# Editing a nanobody against a HigA family antidote protein

The starting design is a 120-residue nanobody (VHH) set against the helices and loops of its target, a bacterial addiction module antidote protein of the HigA family. All structures and binding effects here come from computed models of the complex, not from measurements.

Target sequence: MRPIAIHPGEILKEEFMVPLSITAYALAKHTGMQQTAIGEIIKGKRGITADTAIRLGLFFDMSAEFWMNVQARYNLDELADAYAKNKKPVVTPYARIAPAAA

Starting design: QVQLVESGGGLVQAGGSLRLSCAASGSSIKGFTMGWYRQAPGKQREVVATSVSVRITDYADSVKGRFTISRDNDKNTVDLQMNNLKPEDTADYYCRAARVSGGDSIEPYWGQGTQVTVSS

Modelled complex:
Amino acid sequence: MRPIAIHPGEILKEEFMVPLSITAYALAKHTGMQQTAIGEIIKGKRGITADTAIRLGLFFDMSAEFWMNVQARYNLDELADAYAKNKKPVVTPYARIAPAAA
Amino acid sequence: QVQLVESGGGLVQAGGSLRLSCAASGSSIKGFTMGWYRQAPGKQREVVATSVSVRITDYADSVKGRFTISRDNDKNTVDLQMNNLKPEDTADYYCRAARVSGGDSIEPYWGQGTQVTVSS
Repeated sequence: MRPIAIHPGEILKEEFMVPLSITAYALAKHTGMQQTAIGEIIKGKRGITADTAIRLGLFFDMSAEFWMNVQARYNLDELADAYAKNKKPVVTPYARIAPAAA
Repeated sequence: QVQLVESGGGLVQAGGSLRLSCAASGSSIKGFTMGWYRQAPGKQREVVATSVSVRITDYADSVKGRFTISRDNDKNTVDLQMNNLKPEDTADYYCRAARVSGGDSIEPYWGQGTQVTVSS
């Protein structure tokens, strides 16, 4: 069984906003983001940019890297799911490339 | 009202360990972002570790791999395990609980602090 890719918007909603009782309105007010942008993020229609990661990090006293890593994991998991159904890239590891004959 | 009481500070040799504890009363910490902060003499207070939940934590780069924050919602405590301590970790350490109330006001609560001194 392959784990389902979890969008960063789901993490924001289910691990931050719901447990802390923070509305999209309150989050927009305190981060300076538009409420519509937050809505698209939590619905999984919009990813987290570096600007968004910085704003969320400042608001929650966490690193922007936290959010960028969540986004990166989502991107990799989503593509891994696609590769499981389709042709994988063929890449020869550098260490297995034979040196040129002297 | 939330009251926070830190304990576990003291003098320790470089390379040693300390465990700080923050006991909360007056309300459950479950609805709060919890954190440990520190302030060295002549410097601004900085975040050391943050706990949004048991599962969501983050750390300042300077302490990653050495410090561990843990919260226990049942005991209403937040601890900071500090390993491989360095003289640069010398500071007053503060527990903080914060939440957004009414949709737009941040309600921070601070402990009185506990001092950590790391000798070389």

Numbering runs sequentially along each chain, without an antibody scheme. Of the binder's three recognition loops, CDR2 and CDR3 make most of the contacts. In CDR2, Val52 and Ile56 cover the target's hydrophobic Phe16, Leu20 and Phe66, Arg55 pairs with its Glu15, and Asp58 hydrogen-bonds to its Ser63. The binder's Tyr37, Thr50 and Arg96 converge on target Asp61. Further along CDR3, Val100, Asp104 and Ile106 meet the target's Ile22, Lys29 and His30.

## F32Y+R96S

F32Y+R96S leaves the binder's predicted hold far looser than that of the starting design. Phe32 in CDR1 only grazes target Leu20, whereas Arg96 forms a salt bridge with target Asp61 that a short, neutral serine cannot reproduce. The variant has no reliable docking. The lost charge is a plausible cause, though this pair does not separate the edits.

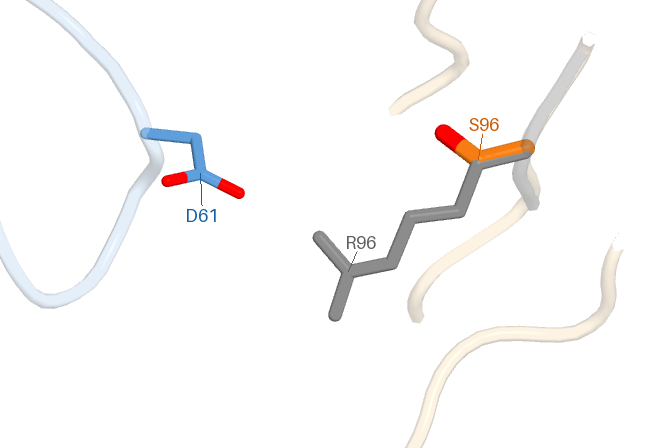
R96S overlaid on the starting pose near target Asp61, with the old side chain gray, the new one orange and target residues blue. Each close-up shows one of several predicted models, with close polar atoms joined by dashes; the text counts only contacts that most of the models share.

## V100I+I106L

With V100I+I106L introduced, predicted affinity holds about steady. In CDR3, the larger Ile100 keeps target Ile22 and also reaches His30 and Phe59. Leu106, however, eases away from target His30, and binder Asp104 loses its salt bridge to target Lys29. Gains and losses may cancel, and the starting design remains the current lead.

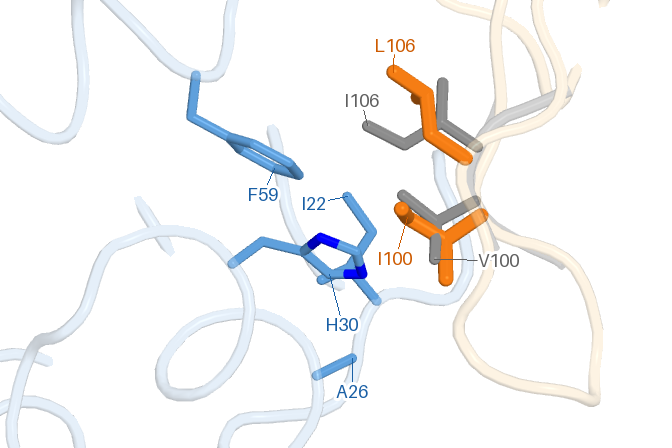
V100I+I106L among target Ile22, Ala26, His30 and Phe59.

## G31L

G31L in CDR1 weakens predicted binding and is set aside. Glycine and leucine alike only brush target Pro19 and Leu20, so the added bulk finds no firm contact here. The contacts do not explain the decline.

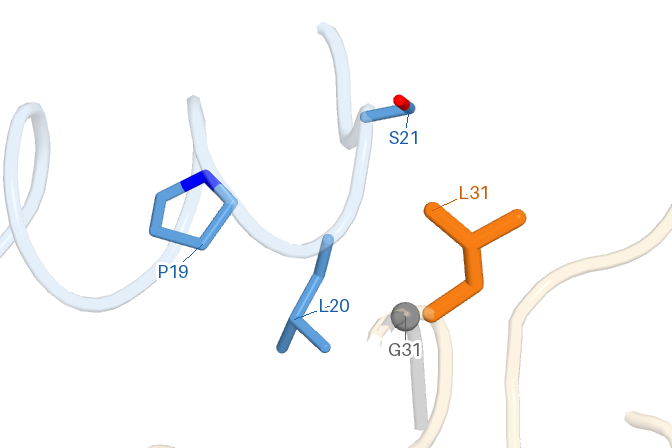
G31L beside target Pro19, Leu20 and Ser21.

## F32G+R55N

Once F32G+R55N is introduced, the modelled interaction persists at much the same strength, and the lead stands. Position 32 still skims target Leu20, but neutral Asn55 gives up the salt bridge to target Glu15. New packing elsewhere may compensate: binder Thr33 meets target Leu20, and binder Asp104 meets target Ala26.

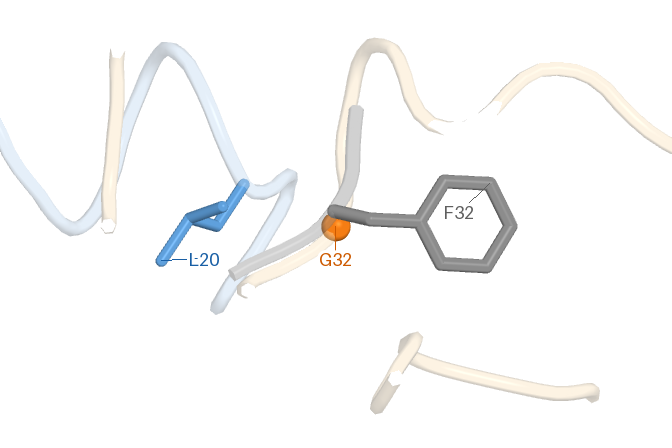
F32G next to target Leu20.

## V52Y

V52Y leaves the expected grip far looser than the current lead's. Val52 nestles against target Phe16 and Leu20, and with tyrosine there the binder cannot be placed with confidence. A large ring with a polar tip probably does not fit this hydrophobic spot.

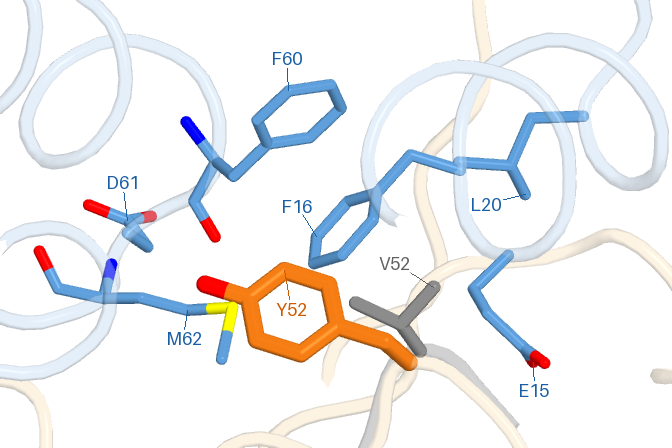
V52Y overlaid on the lead's pose, with target Phe16, Leu20, Phe60 and Met62.

## R96Q

With R96Q introduced, computed affinity falls sharply. Glutamine can hydrogen-bond but cannot replace arginine's salt bridge to target Asp61, and no dependable complex emerges. This single edit isolates position 96 and, like the earlier serine variant, suggests that its positive charge matters.

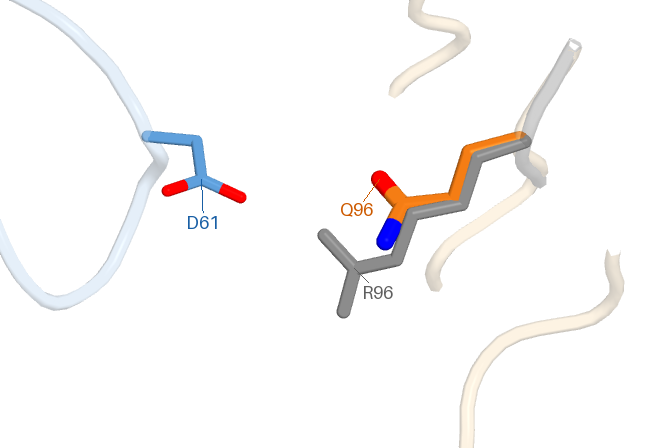
R96Q overlaid on the lead's pose near target Asp61.

## A98K

A98K in CDR3 strengthens predicted binding. Alanine makes no lasting contact, while the long lysine forms a salt bridge with target Asp61 and a hydrogen bond to the backbone of target Phe59. That acidic site appears to welcome a second positive partner alongside binder Arg96. This variant becomes the current lead.

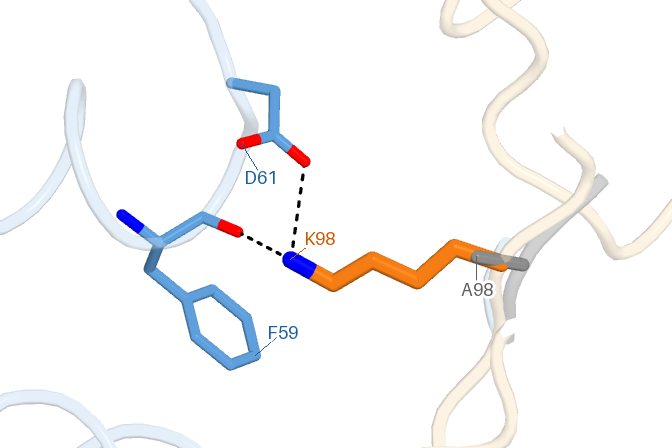
A98K with target Phe59 and Asp61.

## G31L+F32Y+S105G+P108A

Once G31L+F32Y+S105G+P108A is introduced, the modelled interaction strengthens. Leu31 now rests against target Leu20, which Tyr32 only grazes, as phenylalanine did. In CDR3, Gly105 comes just within reach of target His30, and position 108 still makes no steady contact.

The leucine pairing is chemically favorable, but G31L alone was predicted to weaken the starting design. Its effect may depend on its surroundings, and no single edit can take the credit. All four join A98K in the current lead.

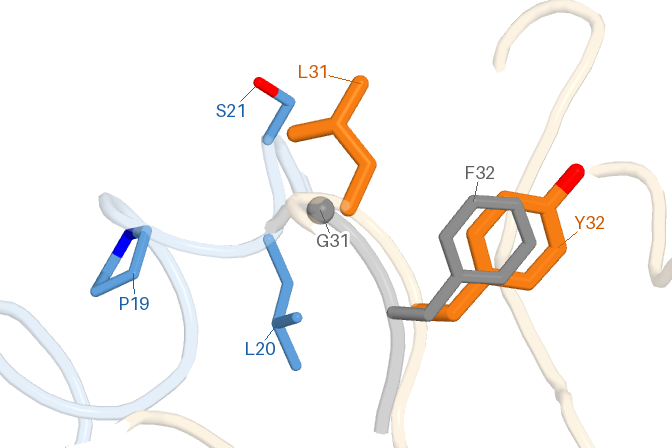
G31L+F32Y beside target Pro19, Leu20 and Ser21.

## S53T

S53T leaves the predicted hold about as it was. In CDR2, serine's faint contact with target Glu15 gives way to threonine packing against target Pro19 and Leu20. Binder Val52 loses its own contact with Leu20, so this looks like an even trade, and the edit is not kept.

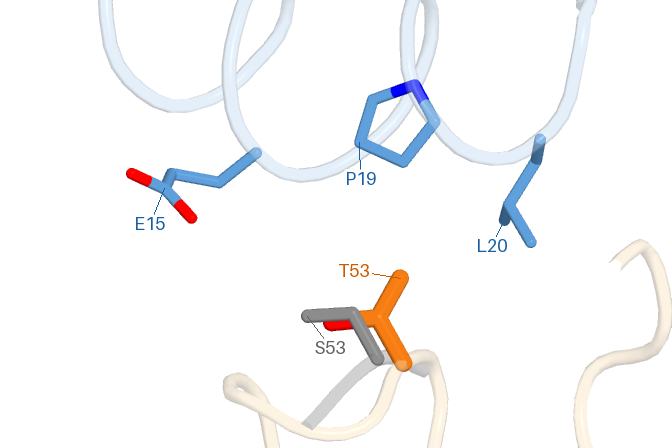
S53T among target Glu15, Pro19 and Leu20.

## T33E+S53A+T57L+D104A

With T33E+S53A+T57L+D104A introduced, expected affinity drops steeply. In the lead, Thr33, Ser53 and Thr57 touch the target only lightly, while Asp104 engages its Tyr25, Ala26, Lys29 and His30. The variant has no trustworthy pose. Alanine removes the charge at 104, and Glu33 would bring a charge near the target's nonpolar Leu20 and Phe60, but the four effects cannot be separated here.

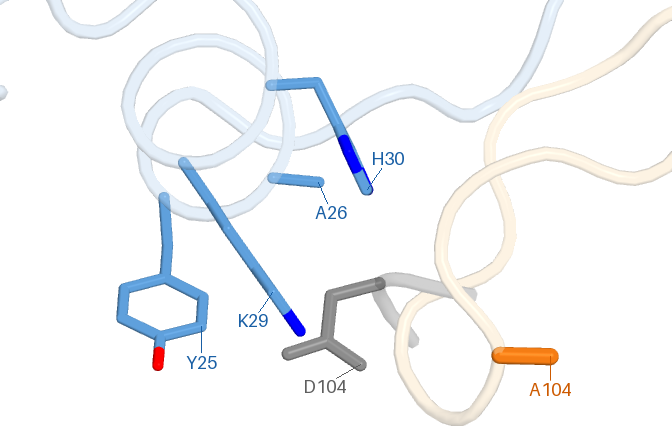
D104A overlaid on the lead's pose, with target Tyr25, Ala26, Lys29 and His30.

## G103Y

G103Y in CDR3 leaves predicted binding essentially as is. Glycine skims target Thr23 and Ala26, whereas tyrosine lies against target Tyr25. The new aromatic contact brings no evident advantage and is not carried forward.

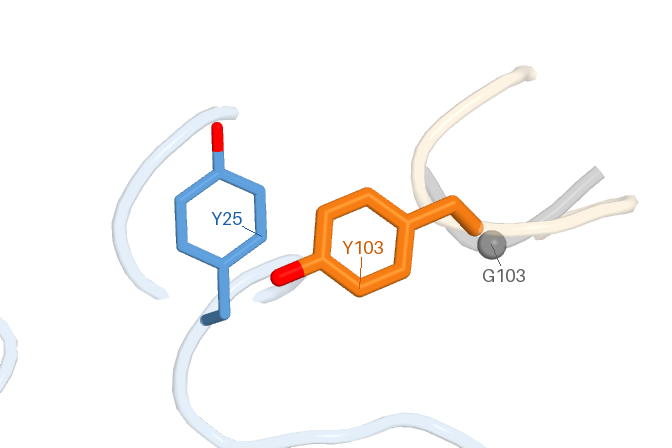
G103Y beside target Tyr25.

## Y32L+R55Q

Once Y32L+R55Q is introduced, the computed interaction weakens greatly. Position 32 stays marginal to target Leu20, and Gln55 loses the salt bridge to target Glu15. Binder Leu31 and Ile56 also lose their packing against target Leu20 and Met62, respectively, although binder Thr50 gains some against target Asp61.

Losing the same bridge was tolerated in F32G+R55N, so it is unlikely to be the whole explanation. The accompanying loss of hydrophobic packing may matter.

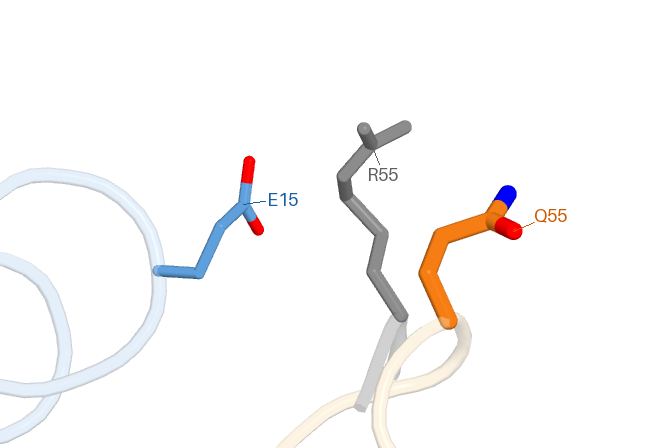
R55Q near target Glu15.

## D104G

D104G leaves the modelled grip much like the current lead's. Glycine sheds the packing against target Tyr25, Ala26 and Lys29, along with the Lys29 salt bridge, but keeps the backbone hydrogen bond to target His30. The aspartate side chain thus seems dispensable despite its many contacts. The lead retains Asp104.

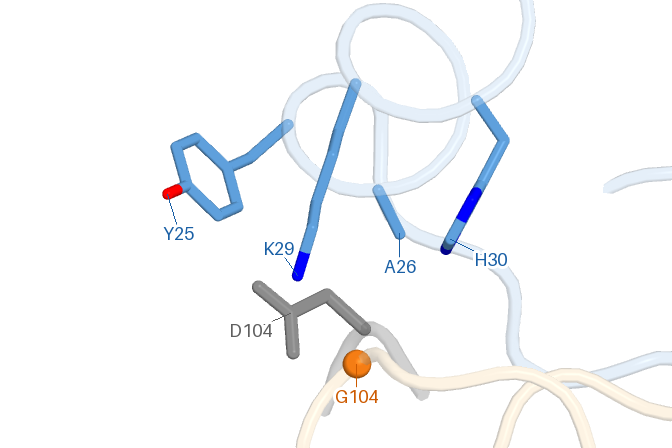
D104G with target Tyr25, Ala26, Lys29 and His30.

## V52K+I56M

With V52K+I56M introduced, predicted affinity falls a long way. The two original CDR2 side chains together cover target Phe16, Leu20, Met62 and Phe66, and the variant finds no convincing placement. Burying lysine's charge there is probably costly, although the flexible methionine may contribute too.

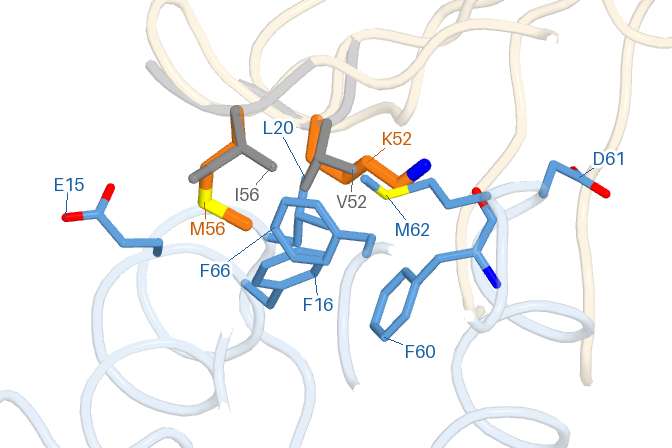
V52K+I56M overlaid on the lead's pose, with target Phe16, Leu20, Met62 and Phe66.

## K30V

K30V in CDR1 severely weakens expected binding. Lys30 only brushes target Pro19 and Leu20, yet with valine the complex cannot be modelled reliably. Such slight contacts do not account for so large an effect.

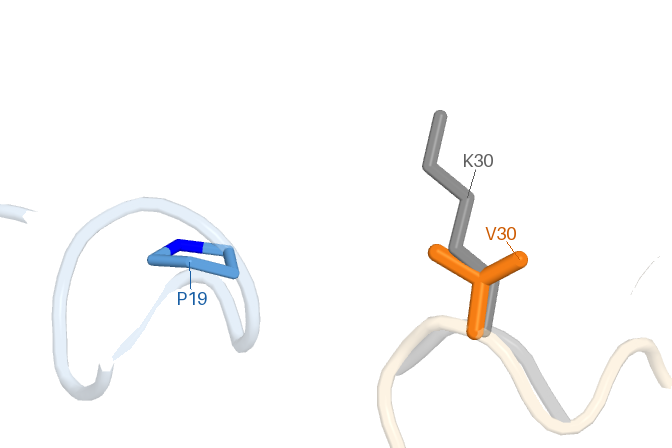
K30V overlaid on the lead's pose near target Pro19.

## K30L

Once K30L is introduced, the predicted interaction weakens drastically. Lysine's light touch on the target again gives way to an uncertain pose. Leucine branches further from the backbone than valine and fares similarly, so lysine's charge or polarity may matter indirectly, perhaps through the shape of the loop.

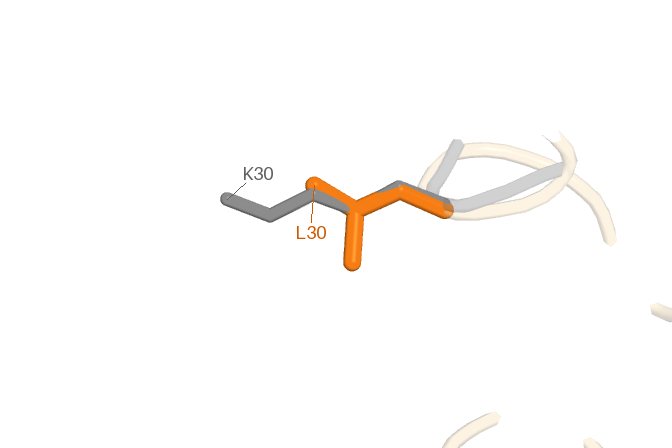
K30L overlaid on the lead's pose, with no target residue close enough to draw.

## K30I+Y32V+T50M+G103L

K30I+Y32V+T50M+G103L leaves the computed hold far looser than the lead's. Thr50 in CDR2 normally hydrogen-bonds to the backbone of target Asp61 and lies against Met62, while the other three positions are peripheral. No clear docking survives. Methionine lacks threonine's hydroxyl, but another hydrophobic residue at position 30 could be enough to explain the result.

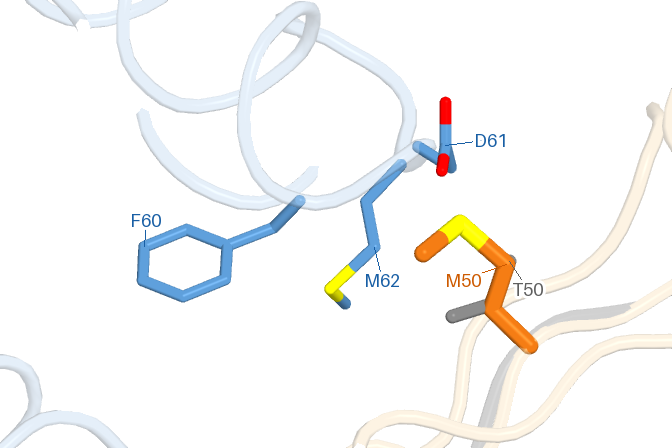
T50M overlaid on the lead's pose, with target Phe60, Asp61 and Met62.

## T50S+V52W+V100A+G105T

With T50S+V52W+V100A+G105T introduced, modelled affinity falls heavily. Ser50 and Ala100 trim side chains that meet target Met62 and Ile22, Thr105 adds bulk near target His30, and the resulting pose is unreliable. Given V52Y, crowding by tryptophan at target Phe16 and Leu20 is a reasonable suspect, though it is not isolated.

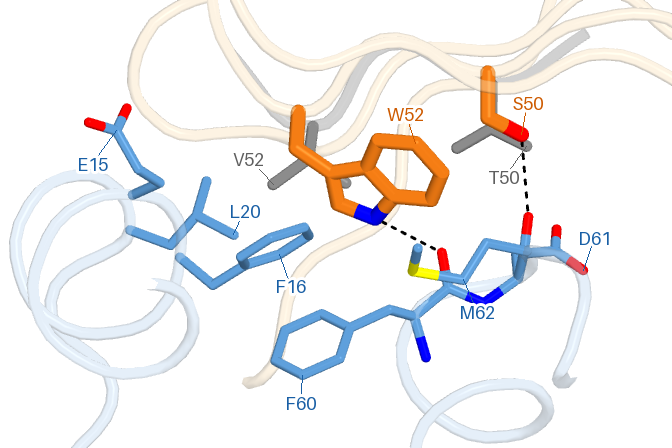
T50S+V52W among target Phe16, Leu20, Asp61 and Met62.

## T33V+S101T

T33V+S101T strengthens predicted binding, and both edits are kept. In CDR1, valine swaps threonine's hydroxyl for a methyl group, and a glancing contact with target Phe60 becomes real packing. Position 101 in CDR3 has no steady contact before or after.

Binder Thr50 and Val100 gain packing against target Asp61 and Phe59, respectively, while Ile56 lets go of target Met62 and Asp104 loses both packing and salt bridge with target Lys29. A better hydrophobic match at position 33 is a plausible explanation, but neither edit is tested alone.

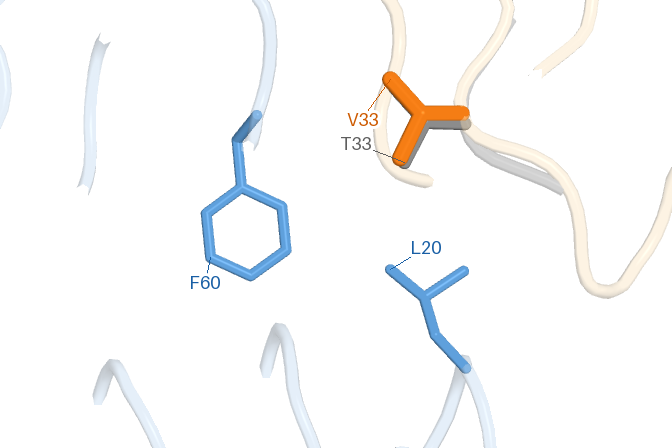
T33V beside target Leu20 and Phe60.

## G31L+F32Y+T33V+A98K+S101T+S105G+P108A

These accumulated edits give the best design overall. It is predicted to bind far better than the start, and its interface is modelled with confidence.

Final design: QVQLVESGGGLVQAGGSLRLSCAASGSSIKLYVMGWYRQAPGKQREVVATSVSVRITDYADSVKGRFTISRDNDKNTVDLQMNNLKPEDTADYYCRAKRVTGGDGIEAYWGQGTQVTVSS

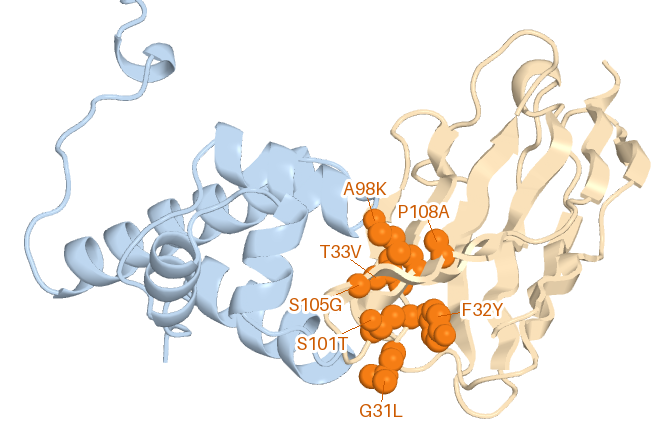
The whole final complex, with the target pale blue, the binder pale orange and side chains that differ from the start as orange spheres.

## What this target wants from a binder

The predictions favor positive charge around target Asp61. Binder Arg96 and Lys98 supply it, and each is supported by a single-edit comparison. Hydrogen bonds from framework Tyr37 and from Thr50 to Asp61, and from binder Asp58 to target Ser63, complete the polar network, although their separate contributions are untested.

They also favor modestly sized nonpolar side chains over the target's Phe16, Leu20, Phe60 and Phe66: binder Val52 and Ile56, joined by Leu31 and Val33, both of which arrive only in combinations. Binder Val100 and Ile106 extend this cover to target Ile22, His30 and Phe59.

The models disfavor neutral replacements for binder Arg96, bulky and probably charged residues at 52, and hydrophobic replacements for Lys30. Binder Arg55 is safest retained, since the variants that lose it give mixed results. Positions 103 and 104 appear more forgiving: adding a ring against target Tyr25 or giving up the salt bridge to target Lys29 changes predicted binding little.